Scientist: This site asks a binder to pair with an exposed strand, cover hydrophobic side chains and accommodate a helix bearing both positive and negative charges. The target is an ABC-type glycine betaine transport system substrate-binding domain-containing protein from Vibrio.

Target sequence: MLELGLHYEPYALWGVPDYVPEELVSEVSDLTKPEVVAKMKSDIQGITPGAGITRFSIKMMDEYSLTQAGYHFHTGTEEDCFTAFEKAVENKQWVIVPLYS

Starting 90-residue minibinder: RRVRPIIPFSPADARRRIRENGGEVEDPAAGSRRAALVLDGVRIPLRALIMRFTPRDIAALLRLSRADRRRVVELYRRGRFEPLYAVLDQ

Folding the sequences together gives this model.
Amino acid sequence: MLELGLHYEPYALWGVPDYVPEELVSEVSDLTKPEVVAKMKSDIQGITPGAGITRFSIKMMDEYSLTQAGYHFHTGTEEDCFTAFEKAVENKQWVIVPLYS
Amino acid sequence: RRVRPIIPFSPADARRRIRENGGEVEDPAAGSRRAALVLDGVRIPLRALIMRFTPRDIAALLRLSRADRRRVVELYRRGRFEPLYAVLDQ
């Protein structure tokens, strides 16, 4: 068992709201499953280009060919990232949120 | 918080990528749950690899020149991840 609970901080990871079924989405590679692509918001709103989470995000887009699957990664401010996440959750939309410290 | 993380890749994937690139995984005796990549005598637990590095970064770590590997290991020990990533991304 990984000691993940206390090691999320300060990590460069993506997350999803708790209502996204864990059996469908638990690893980044799951994002290309057709049933996930059909429901997950295609826009992934990150933060500034210089952030470690942004480096992570850009590399994951390439590693799993997420652009080819239909996802689009965007940089922006921390407020952009938070607002995008909040709006999606308000609508119970499936959304990927970059997690940063 | 109402968000759960998704992992970038599994510990099994990490082991496979390390071995495919000629790296060494140390499994501590007595059934320890903390396997690690050994790089220049420094242990990087697989959990740390997953949380701080992409799968391509694992390959990059294992292809470093001797000088760059020593530098990366020192940066890792000091927690200096931004300059560490700069070495990997060259």

What kind of evidence do we have?

Colleague: All structures are computed, and each verdict on binding is a prediction from a modelled interface score, not a measurement.

Scientist: The starting design is the current lead. What does p.Leu88Glu do in its fifth helix?

Colleague: That mutant is far inferior by the score. Leu88 only grazes target Arg55, and glutamate finds no lasting partner. The binder shifts, and its Asp57 and Tyr85 both lose Arg55, so the damage seems indirect.

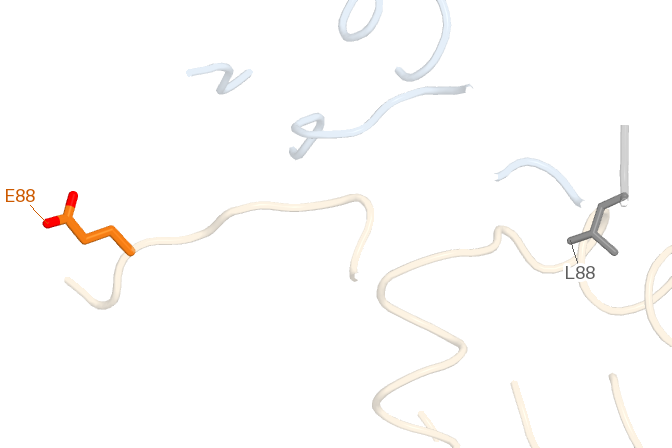
Close-up of p.Leu88Glu with the old binder laid onto the new pose, old side chain gray and new orange; target residues, blue in other close-ups, are too distant to be drawn. Here and below, any dashes link polar atoms that lie close in one sampled model; the text follows the consensus of the predictions, so the two can differ.

Scientist: And p.Asp57Glu, in the third helix?

Colleague: It is inferior by the score. The longer acid trades a salt bridge with target Arg55 for one with Lys59, and binder Arg17 loses its bridge to target Glu63. Reach may matter here as well as charge.

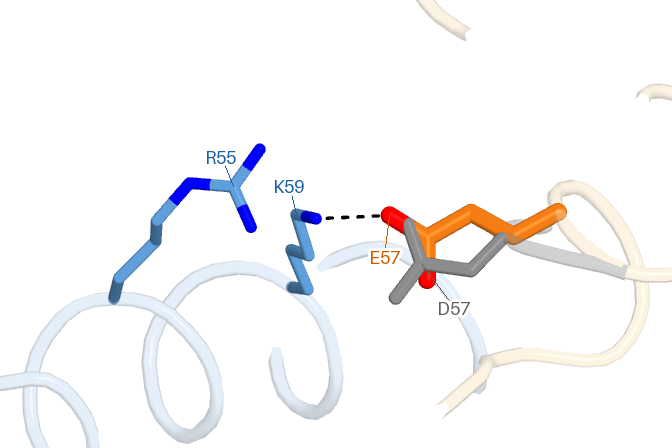
The p.Asp57Glu mutation with target Arg55 and Lys59.

Scientist: How does p.Leu88Ala fare?

Colleague: By the score, it is far inferior. Alanine brushes target Leu2 instead of Arg55, the binder moves again, and its Asp57 loses the Arg55 bridge. Added charge therefore cannot be the whole explanation at position 88.

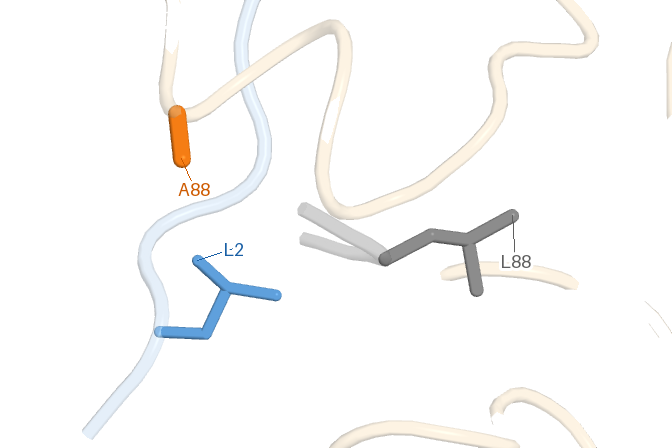
The p.Leu88Ala mutation with target Leu2, the old binder laid onto the new pose.

Scientist: What about p.Asp13Ser + p.Leu88Gln, in the first and fifth helices?

Colleague: The pair scores as far inferior. Serine replaces a likely repulsion between binder Asp13 and target Glu27 with a hydrogen bond, but Gln88 has no stable contact and the binder is repositioned. That resembles the other Leu88 mutants, although neither mutation is tested alone.

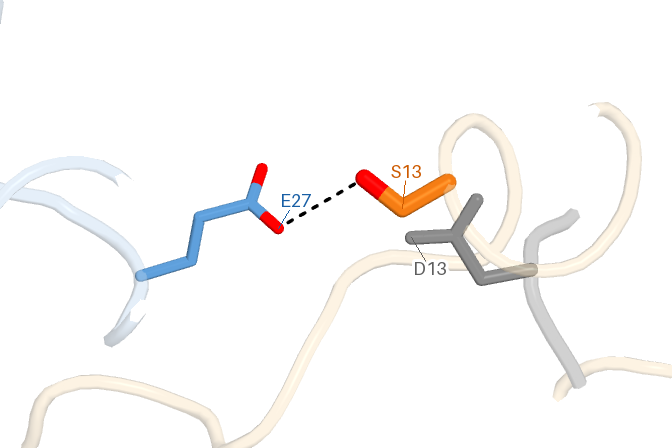
The p.Asp13Ser mutation with target Glu27.

Scientist: What happens with p.Ile6Tyr, in the loop after the binder's first strand?

Colleague: It is inferior by a wide margin. Ile6 nestles among target Trp14, Val16 and the stretch from Val25 to Val28. Tyrosine keeps the backbone hydrogen bond to Trp14 but loses Val16 and Val25, while binder Arg4 and Ile7 lose hydrogen bonds to the target backbone. The ring is probably too bulky.

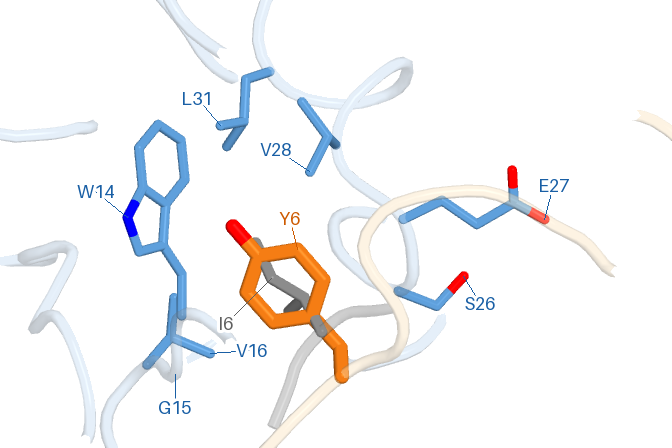
The p.Ile6Tyr mutation among target residues including Trp14, Val16, Ser26 and Val28.

Scientist: And p.Arg56Ser, in the third helix?

Colleague: This mutant is superior by the score and becomes the current lead. A salt bridge to target Glu63 gives way to a hydrogen bond with target Lys59. A small neutral side chain may suit these neighbouring opposite charges better than a long cation.

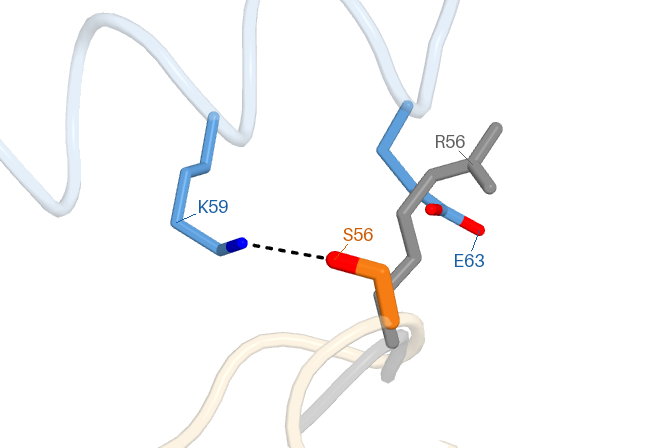
The p.Arg56Ser mutation with target Lys59 and Glu63.

Scientist: What comes of p.Pro5Ile + p.Asp13Asn, in the first strand and first helix?

Colleague: The score rates the pair superior, so both join Ser56 in the current lead. Pro5 only skims the target strand, whereas Ile5 rests against its Leu13, and branched isoleucine generally suits strands better. Binder Asp13 by now just brushes target Tyr64, and Asn13 has no persistent partner. The credit cannot be divided between them.

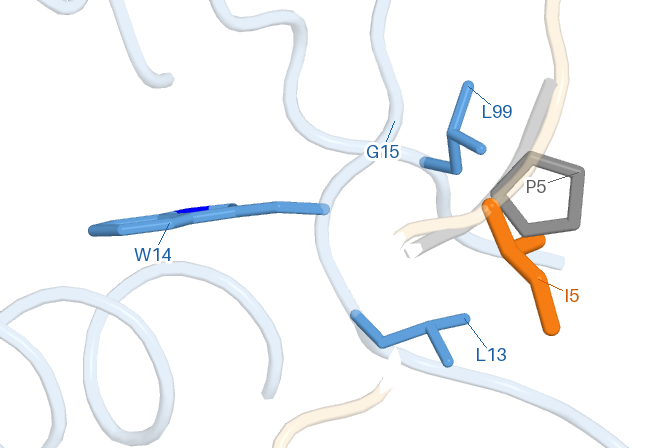
The p.Pro5Ile mutation with target Leu13, Trp14, Gly15 and Leu99.

Scientist: How about p.Arg52Leu, in the second helix?

Colleague: It comes out far inferior. Arg52 lies along target Pro10, Tyr11 and Ala12 and hydrogen-bonds to the Tyr11 backbone. Leucine keeps none of this, presumably because it is shorter and its side chain cannot donate a hydrogen bond. Binder Met51 also loses its backbone pairing with target Ala12.

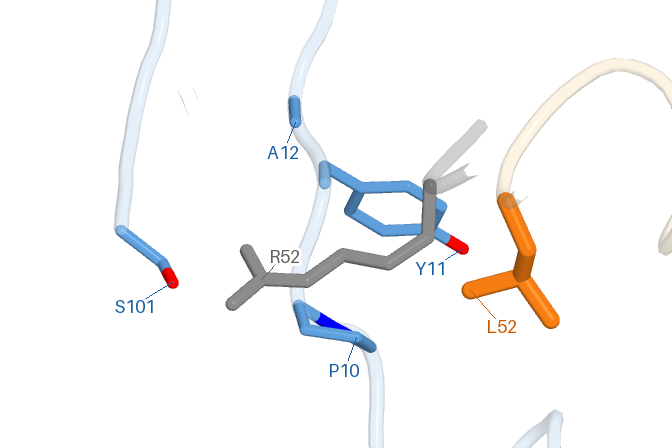
The p.Arg52Leu mutation with target Pro10, Tyr11, Ala12 and Ser101.

Scientist: What does p.Ser56Asp do?

Colleague: It is far inferior by the score. Ser56 only lightly touches target Lys59 and Glu63 in the current lead, and aspartate forms a salt bridge to Lys59. Repulsion from Glu63 may outweigh that gain. Farther away, binder Arg4 lets go of target Val16 and Pro21.

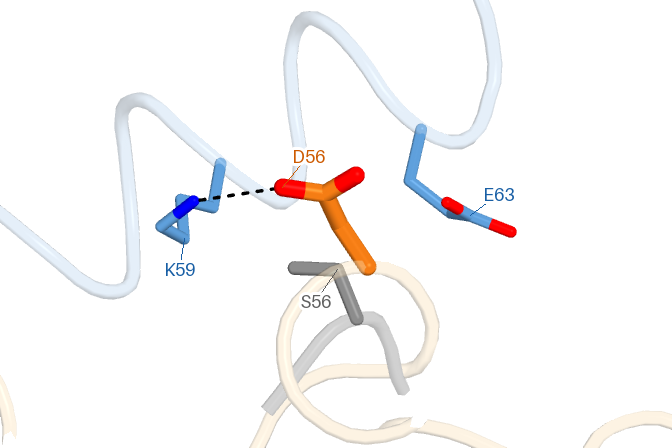
The p.Ser56Asp mutation with target Lys59 and Glu63.

Scientist: And p.Leu88Phe?

Colleague: The score puts it far below the current lead. Phenylalanine loses the faint contact with target Arg55, and the binder shifts. Since charged, small, polar and aromatic replacements all accompany a shift, leucine's shape may support the binder's own packing.

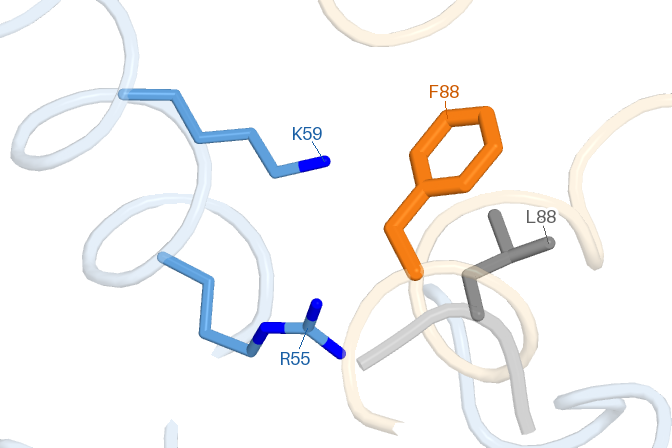
The p.Leu88Phe mutation with target Arg55 and Lys59.

Scientist: Back on the first strand, what about p.Ile5Arg?

Colleague: That mutant scores as far inferior. Arginine still meets target Leu13, and adds packing with Tyr8 and a salt bridge to Glu3. Those local gains do not explain the result, but binder Arg4 again loses target Val16 and Pro21, which may be the cost.

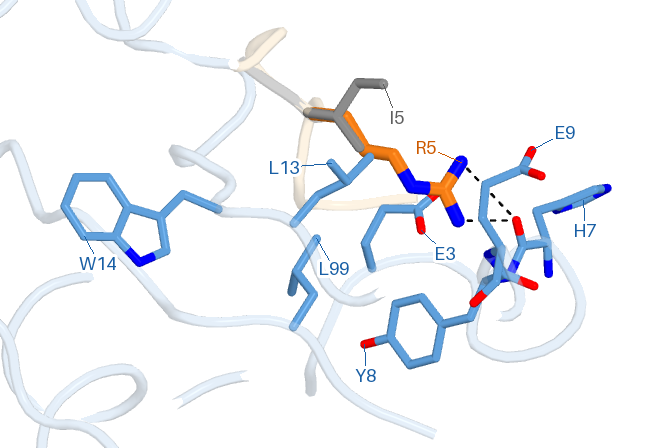
The p.Ile5Arg mutation among target residues including Glu3, Tyr8 and Leu13.

Scientist: How does p.Met51Phe + p.Asp57Glu compare, in the second and third helices?

Colleague: By the score, it is inferior. Phe51 keeps target Leu13 but exchanges methionine's packing against Tyr11 for a backbone hydrogen bond. Glu57 retains the bridge to target Arg55, while binder Arg4 loses the same partners. Glu57 alone is inferior in the starting design, so phenylalanine's effect remains uncertain.

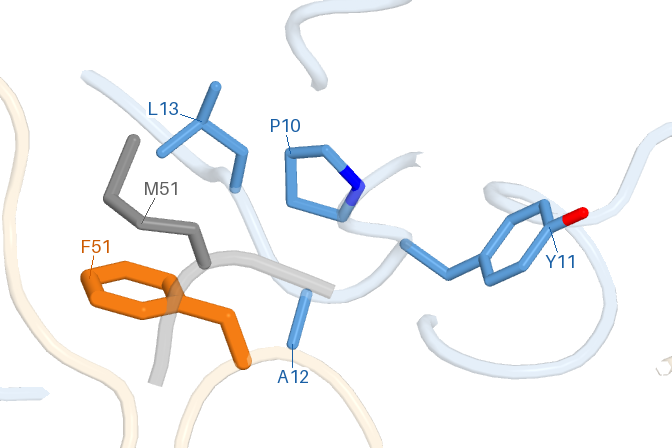
The p.Met51Phe mutation with target Pro10, Tyr11, Ala12 and Leu13.

Scientist: What does p.Ile6Tyr do now that Ile5 sits beside it?

Colleague: Once more it is far inferior by the score. This time tyrosine keeps target Val16 and Val25 but gives up packing with Trp14, Glu27, Val28 and Leu31. Binder Ile7 again loses its backbone bond to target Ser26, consistent with crowding.

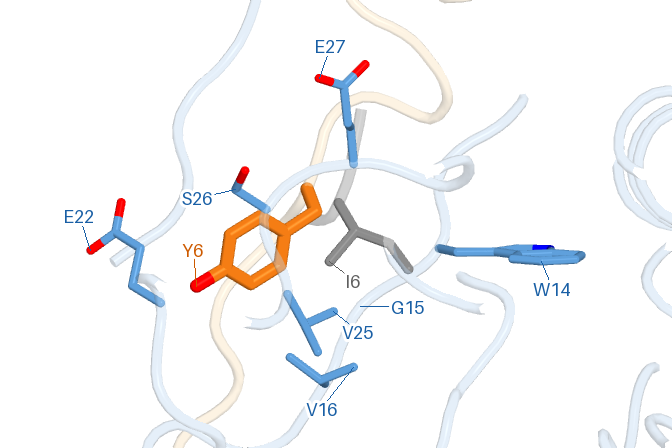
The p.Ile6Tyr mutation among target residues including Trp14, Val16, Val25 and Ser26.

Scientist: And p.Tyr76Phe, in the fourth helix?

Colleague: The score rates it inferior. Tyr76 has no regular target partner, and without the hydroxyl the ring settles against target Leu4 and Gly5. However, binder Met51 loses target Ala12 and Leu13, and binder Arg52 loses target Pro10. The new patch seems a poor exchange.

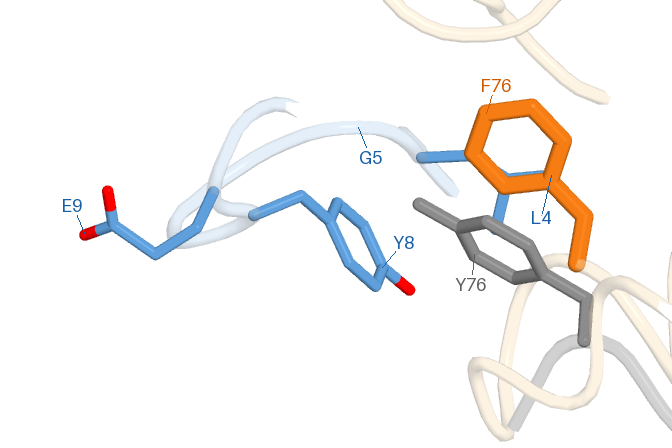
The p.Tyr76Phe mutation with target Leu4, Gly5, Tyr8 and Glu9.

Scientist: What about p.Arg17Lys + p.Arg52Ala, in the first and second helices?

Colleague: Together they are far inferior by the score. Lys17 keeps the charge but not the salt bridge to target Glu63, and Ala52 abandons target Pro10, Tyr11 and Ala12. The latter loss echoes p.Arg52Leu, though either mutation could contribute.

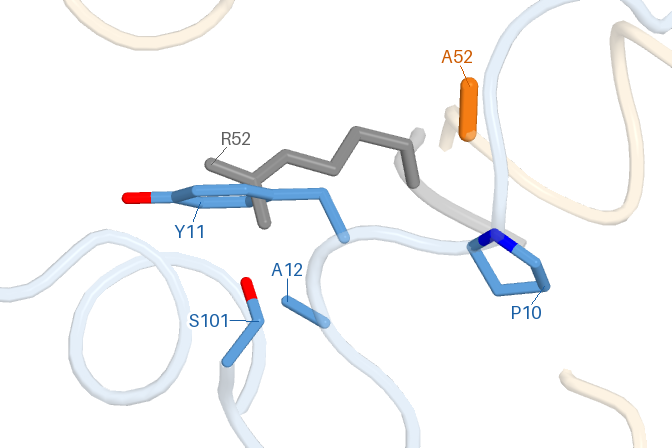
The p.Arg52Ala mutation with target Pro10, Tyr11, Ala12 and Ser101.

Scientist: How does p.Ile6Val fare?

Colleague: It is superior by the score and is carried forward. Valine keeps the backbone bond to target Trp14 and the packing with Val16, Val25, Glu27 and Val28, adding Gly15 while shedding packing with Trp14, Ser26 and Leu31. The smaller branched side chain probably fits more easily, and binder Arg4 and Ile7 keep their hydrogen bonds.

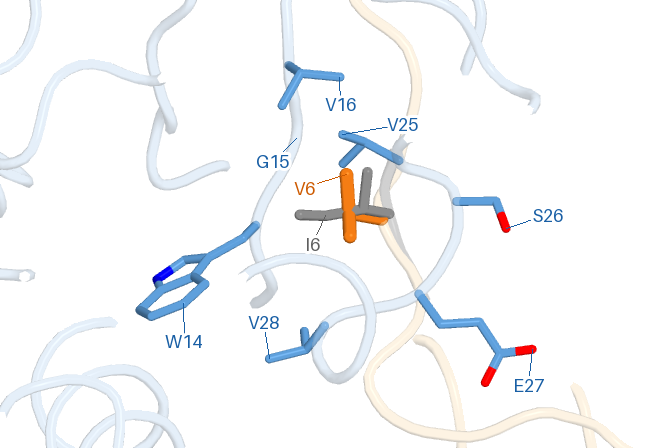
The p.Ile6Val mutation among target residues including Trp14, Gly15, Val16, Val25 and Val28.

Scientist: Which design is best overall?

Colleague: The one carrying p.Pro5Ile + p.Ile6Val + p.Asp13Asn + p.Arg56Ser. It is far superior to the start by the score, and its interface is predicted with confidence.

Final sequence: RRVRIVIPFSPANARRRIRENGGEVEDPAAGSRRAALVLDGVRIPLRALIMRFTPSDIAALLRLSRADRRRVVELYRRGRFEPLYAVLDQ

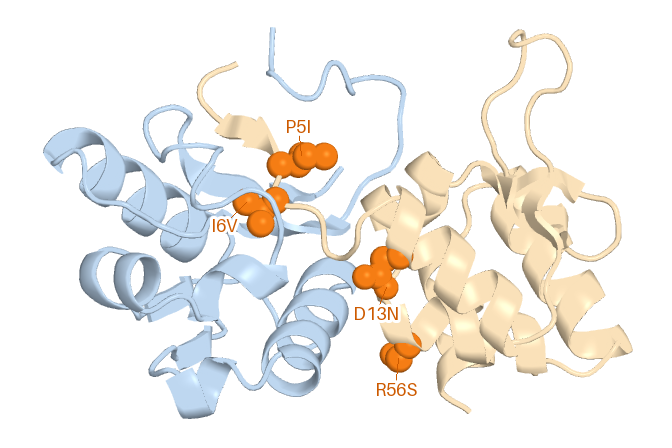
The whole final complex, target pale blue and binder pale orange, with side chains that differ from the start as orange spheres.

Scientist: So what does this target want from a binder?

Colleague: The predictions favor an extended segment, binder Arg2 to Ile7, that pairs with the target backbone. Binder Val3 covers target Phe85 and Leu99, and binder Arg4 hydrogen-bonds to the backbone of target Val20, Pro21 and Val25. Branched hydrophobic residues suit positions 5 and 6: isoleucine at the first, though it arrives together with Asn13, and compact valine at the second.

They also favor binder Met51 and Arg52 against target Pro10 to Leu13, and binder Pro8 and Thr54 over target Phe56 and Met60. Along that charged helix, binder Asp57 and Asp89 pair with target Arg55 and Lys59, binder Arg17 pairs with target Glu63, and position 56 does best as a small, neutral serine.

In the binder, the predictions argue against tyrosine at 6, arginine at 5, charge at 56, a longer acid at 57, phenylalanine at 76, and replacing Arg52 or Leu88, even though that leucine hardly meets the target. A new salt bridge or hydrophobic patch is not expected to improve binding when it costs the backbone hydrogen bonds made by Arg4 or Met51.